Biochemist: The target is a polymerase nucleotidyl transferase domain-containing protein from Candidatus Marsarchaeota: MEPLRTLKTLKAWRSLVDTIKTELKEHFEEMYVYGSVLTGRLTGSSDIDVILVCTNCNVTQAKIMAYQIIEKKIGYENSLLFDITVIKYENKHKPPYLWLLKGAQRIF

The starting binder is a nanobody, numbered sequentially along its chain: EVQLVESGGGLVQPGRSLTLSCAASGFTGSPSYMGWYRQAPGKQRELVAAIFIKVTLYADSVKGRFTISRDNAKNSIYLQMNSLRPEDTALYYCAAQESFDSPEYWGQGTQVTVSS

Structure prediction before any mutation:
Amino acid sequence: MEPLRTLKTLKAWRSLVDTIKTELKEHFEEMYVYGSVLTGRLTGSSDIDVILVCTNCNVTQAKIMAYQIIEKKIGYENSLLFDITVIKYENKHKPPYLWLLKGAQRIF
Amino acid sequence: EVQLVESGGGLVQPGRSLTLSCAASGFTGSPSYMGWYRQAPGKQRELVAAIFIKVTLYADSVKGRFTISRDNAKNSIYLQMNSLRPEDTALYYCAAQESFDSPEYWGQGTQVTVSS
């Protein structure tokens, strides 16, 4: 993907998130976006940083499932823009997530 | 036509290192899943390491010794195998899928033999 096309896609990150969020909500309790997409300080190497919260899951398998959903909805190349972190609910109130989530935008 | 070509196998002494390569061609885009499997005589084929989008997976028996990497520009994956043991002796296969519900493609395999 060319750097200019990547940057245009990153500026439209809300549209990508809106496309994937409904199916993700079937499998995760909460979803947050944080990082450079919120500040607008984007480069061609920037990511759409996402935290997904589950209560009773295997974190690695849940991350695989999240990427499967994302790839299905927006394709492989756009899925590479997403940096997915899955955490269990009990960890959202501990560093570093306590701090990251204060600046994050809650999606659901 | 999709083709997966493995290379880099050989005979090595225990404790030594080997790098396997797998070049993929014939895919319309980049496959979302690429991985290494191995099969020793008389045993079932087992996953060694895989990359699915941004997720890396390793069999417990190789964690800390093997490293998988991917070059999307070349549609190639690599397996760096360090601290090789006789039990790593197997035919190593490359596998790929374009997406999670697509057909699996397999290479012909490259032999790794670890012995004194």

Structural biologist: Every structure and change in binding here is a prediction, not a measurement.

Biochemist: Take S to H at binder position 32, where serine hydrogen-bonds to target E71 and rests against Y76. Would this mutant outcompete the starting design?

Structural biologist: No, it is predicted to lose. Its placement is uncertain, but histidine may be too bulky to reproduce that hydrogen bond.

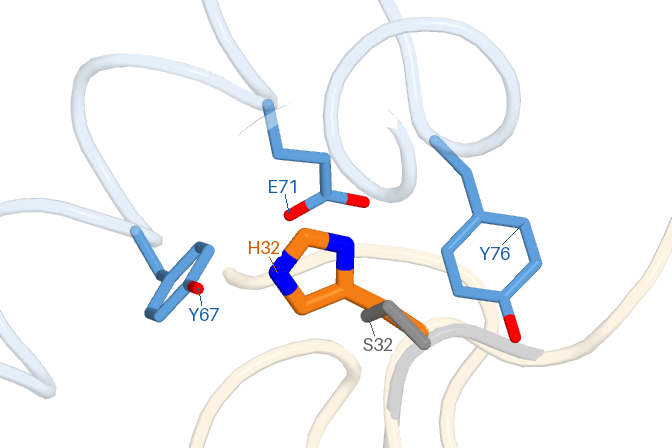
S to H at position 32, overlaid on the earlier pose, with the old side chain gray, the new orange, and target Y67, E71 and Y76 blue. Throughout, dashed lines are the polar contacts of just the one model drawn; the text goes by what most predictions agree on, which may be fewer bonds.

Biochemist: Binder K54 forms a salt bridge with target D47, touches Y67 and L80, and hydrogen-bonds to L80's backbone. With K to Y at position 54, is binding up, down or flat?

Structural biologist: Down, in the prediction, with no reliable pose. Losing the positive charge that pairs with target D47 probably contributes.

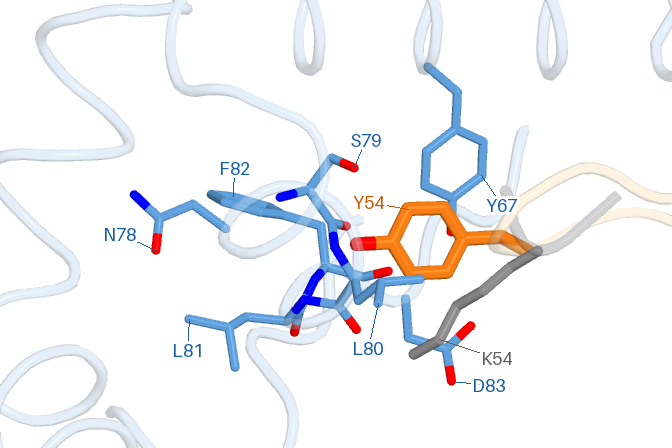
K to Y at position 54, overlaid on the earlier pose, near target Y67, L80 and D83.

Biochemist: Binder F52 lies against target I64, Y67 and Q68. Is it correct that F to T at position 52 outperforms the starting design?

Structural biologist: Incorrect; it is predicted to underperform. No clear arrangement emerges, and threonine likely covers too little of that helix.

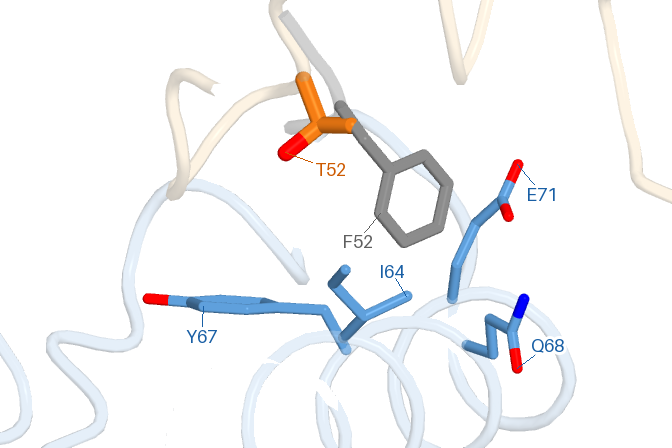
F to T at position 52, overlaid on the earlier pose, near target I64, Y67 and Q68.

Biochemist: Would L to Y at position 57, replacing a leucine that touches target I64, win out?

Structural biologist: No, it is expected to lose. The docking is unsettled; perhaps this spot suits a compact aliphatic side chain.

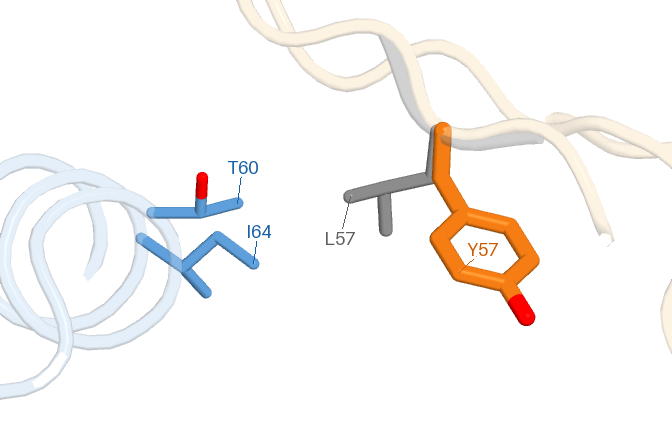
L to Y at position 57, overlaid on the earlier pose, near target T60 and I64.

Biochemist: Binder I53 nestles among target Y67, E71, Y76 and S79. Which way does I to F at position 53 move binding?

Structural biologist: Predicted binding goes down. Without a dependable pose, I can only infer that the ring crowds this niche.

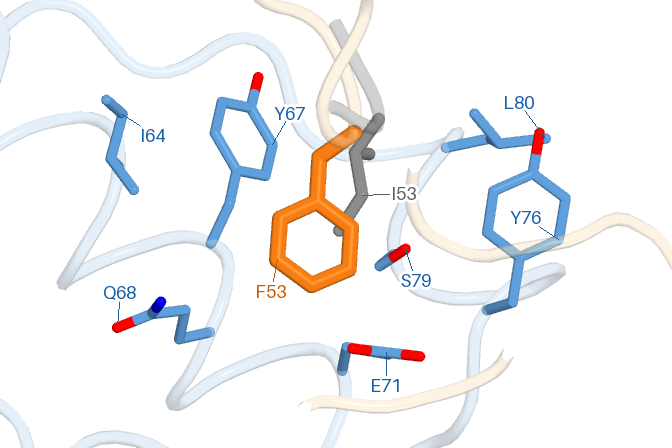
I to F at position 53, overlaid on the earlier pose, amid target Y67, E71, Y76 and S79.

Biochemist: Binder P31 only grazes target Y76. Is it fair to say P to R at position 31 improves binding?

Structural biologist: No, it is modelled as weaker, with uncertain placement. So faint a contact explains little, though proline may brace CDR1.

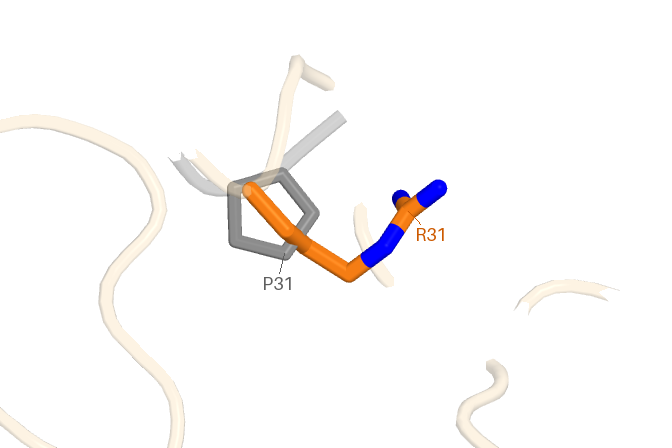
P to R at position 31, with no target residue nearby.

Biochemist: Would T to I at position 56, a CDR2 site without lasting target contact, outcompete the starting design?

Structural biologist: Plausibly not; the predictions look evenly matched. Isoleucine doesn't engage the target either, and threonine stays.

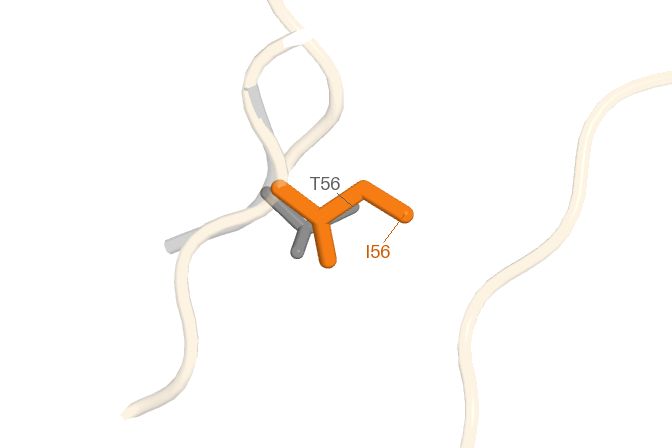
T to I at position 56, with no target residue nearby.

Biochemist: And K to R at position 54, replacing the lysine that links target D47 and L80: up, down or flat?

Structural biologist: Down, as computed, without a convincing pose. Arginine keeps the charge, so with tyrosine also losing, lysine's shape seems to matter too.

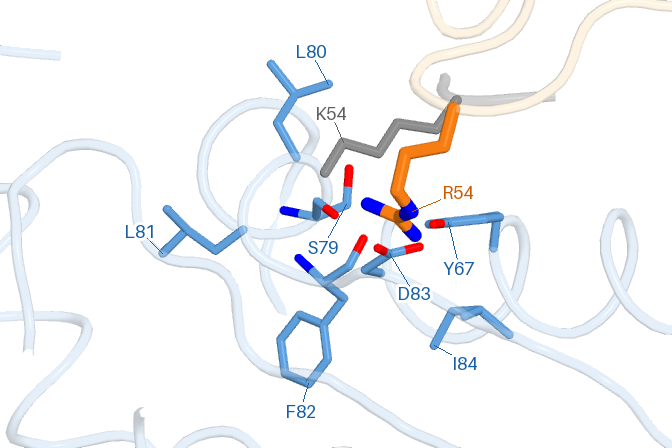
K to R at position 54, overlaid on the earlier pose, near target Y67, L80 and D83.

Biochemist: Binder S102, in CDR3, has no consistent target contact. Does S to G at position 102 outperform the starting design?

Structural biologist: No, it is predicted to underperform, and its docking is unclear. Contacts don't explain this; glycine might loosen the loop.

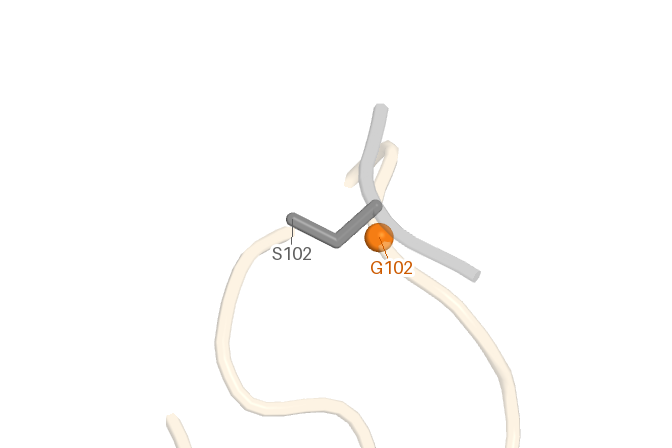
S to G at position 102, with no target residue nearby.

Biochemist: Would S to G at position 32, removing the side chain that meets target E71 and Y76, compete better?

Structural biologist: No, I expect it to lose, and no trustworthy pose emerges. Both larger and smaller replacements suffer, suggesting that serine's hydroxyl is well placed.

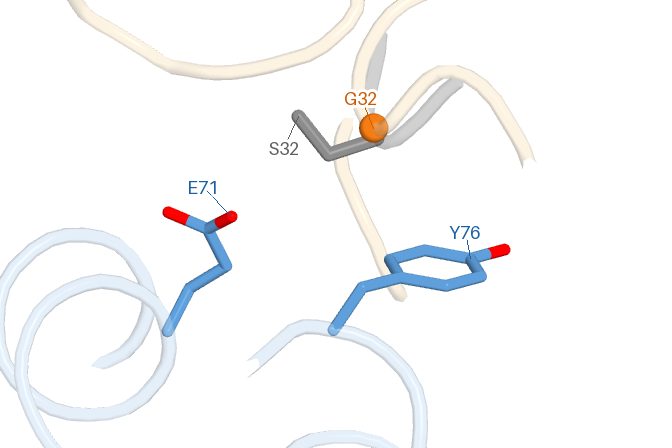
S to G at position 32, beside target E71 and Y76.

Biochemist: Binder Q97, in CDR3, makes no sustained target contact. Where does Q to K at position 97 send binding?

Structural biologist: Up, by a large predicted margin, making this the best design so far. Lysine has no regular partner either, so contacts offer no explanation. Altered charge or loop shape might contribute.

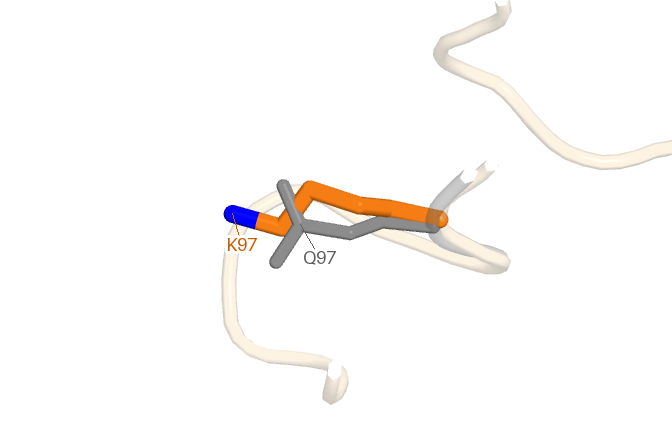
Q to K at position 97, with no target residue nearby.

Biochemist: With binder K97 carried forward, is it correct that F to P at position 52, removing the ring against target I64, Y67 and Q68, does better?

Structural biologist: Incorrect; predicted binding is far worse, with no settled pose. Proline probably sacrifices the aromatic packing and may distort CDR2.

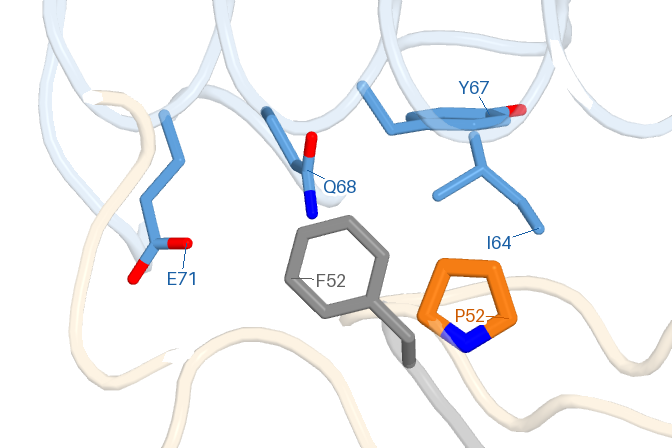
F to P at position 52, near target I64, Y67 and Q68.

Biochemist: Binder S30 leans on target Y76. Would S to P at position 30 outcompete the best design so far?

Structural biologist: Plausibly not; they are modelled as about equal, so serine stays. Proline also touches target Y76, suggesting this contact needs no binder hydroxyl.

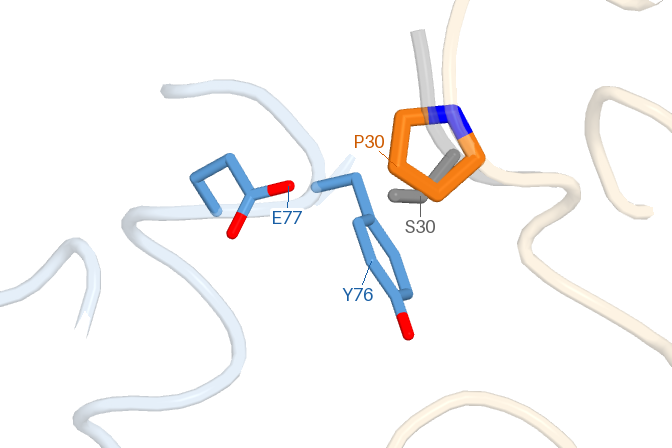
S to P at position 30, beside target Y76 and E77.

Biochemist: Consider L to Y at position 57 again, now alongside binder K97, replacing the leucine against target I64. Up, down or flat?

Structural biologist: Sharply down, in the prediction. Tyrosine makes no lasting target contact, although binder K54 gains a hydrogen bond to target F82's backbone. That apparently cannot repay the lost hydrophobic packing.

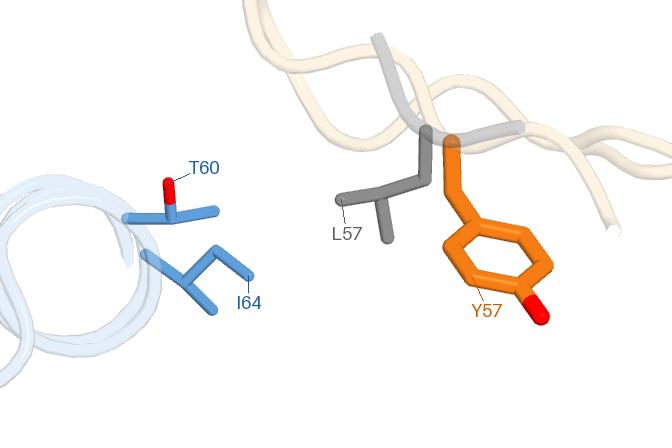
L to Y at position 57, near target T60 and I64.

Biochemist: F to Y at position 52 adds a hydroxyl to the ring against target I64, Y67 and Q68. Does it outperform the best design so far?

Structural biologist: Yes, it is predicted to bind better, and the substitution is kept. Tyrosine preserves those contacts and adds a hydrogen bond to target E71, the likely source of the gain.

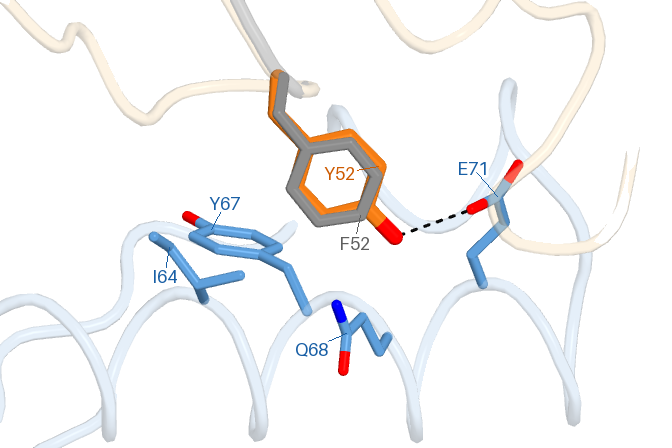
F to Y at position 52, with target I64, Y67, Q68 and E71.

Biochemist: Binder I53 now touches target L80 as well as Y67, E71, Y76 and S79. Would I to T at position 53 beat this design?

Structural biologist: No, it is expected to lose heavily, and its placement is doubtful. Threonine is smaller and more polar; since phenylalanine also loses, both fit and hydrophobicity probably count.

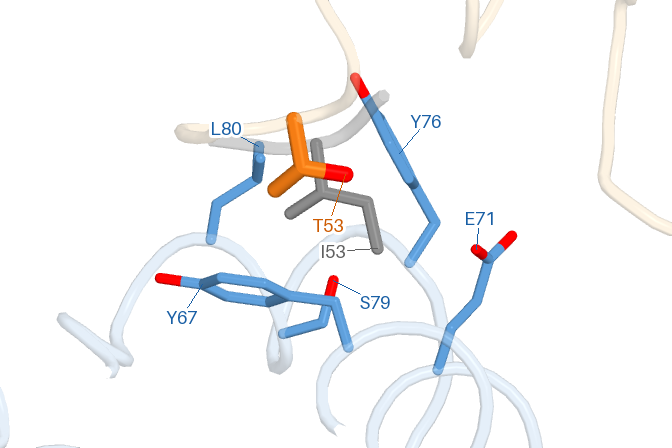
I to T at position 53, amid target Y67, E71, Y76, S79 and L80.

Biochemist: Binder Y52 covers target I64, Y67 and Q68 and hydrogen-bonds to E71. How does Y to T at position 52 shift binding?

Structural biologist: Far down, as computed, with no reliable arrangement. A hydroxyl seems insufficient without the ring's reach and surface.

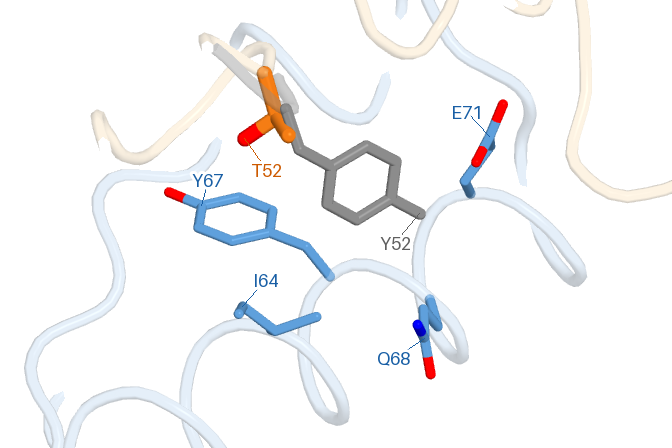
Y to T at position 52, overlaid on the earlier pose, near target I64, Y67, Q68 and E71.

Biochemist: Binder E104, in CDR3, has no persistent target contact. Is it correct that E to A at position 104 outperforms the best design so far?

Structural biologist: Correct; predicted binding improves, and alanine is kept. It doesn't engage the target itself, but binder F100, already against target Q68, now also reaches I64. Removing the glutamate may let CDR3 settle differently.

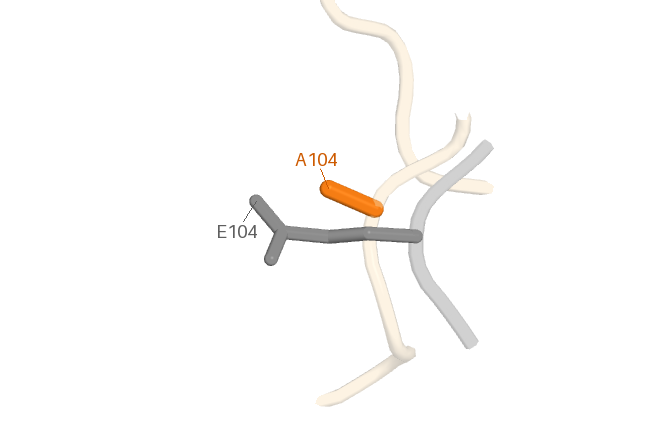
E to A at position 104, with no target residue nearby.

Biochemist: Which design is best overall?

Structural biologist: The one combining Q to K at position 97, F to Y at position 52 and E to A at position 104. It has a confidently modelled interface and is predicted to bind far better than the start: EVQLVESGGGLVQPGRSLTLSCAASGFTGSPSYMGWYRQAPGKQRELVAAIYIKVTLYADSVKGRFTISRDNAKNSIYLQMNSLRPEDTALYYCAAKESFDSPAYWGQGTQVTVSS

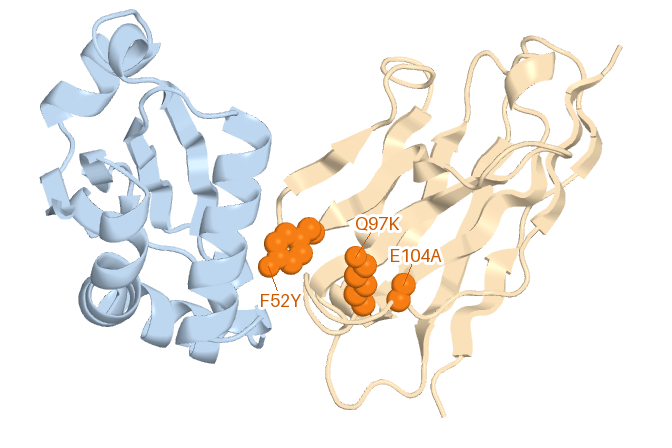
The final complex, with the target pale blue, the binder pale orange and the changed side chains as orange spheres.

Biochemist: What does this target want from a binder?

Structural biologist: The predictions favor a closely fitted CDR2 against the target's helices. That means an aromatic ring at binder position 52, preferably tyrosine to reach target E71; a medium, branched hydrophobe like isoleucine at 53; and lysine at 54 for target D47 and the L80 backbone. Leucine at 57 covers target I64, while serine at 32 offers a small hydrogen-bond donor to target E71.

Binder V55 and F100 add packing, and framework R70 and N72 hydrogen-bond to target Y76, though no mutant tests them. In CDR3, the predictions favor lysine at 97 and alanine at 104; both make the binder's charge more positive, but that mechanism is unproven.

Binder positions 30 and 56 tolerate the substitutions tried. The predictions argue against losing the aromatic ring at 52, putting one at 53 or 57, making 53 small and polar, or replacing binder S32 or K54. Even binder P31 and S102, with little direct contact, seem best left alone.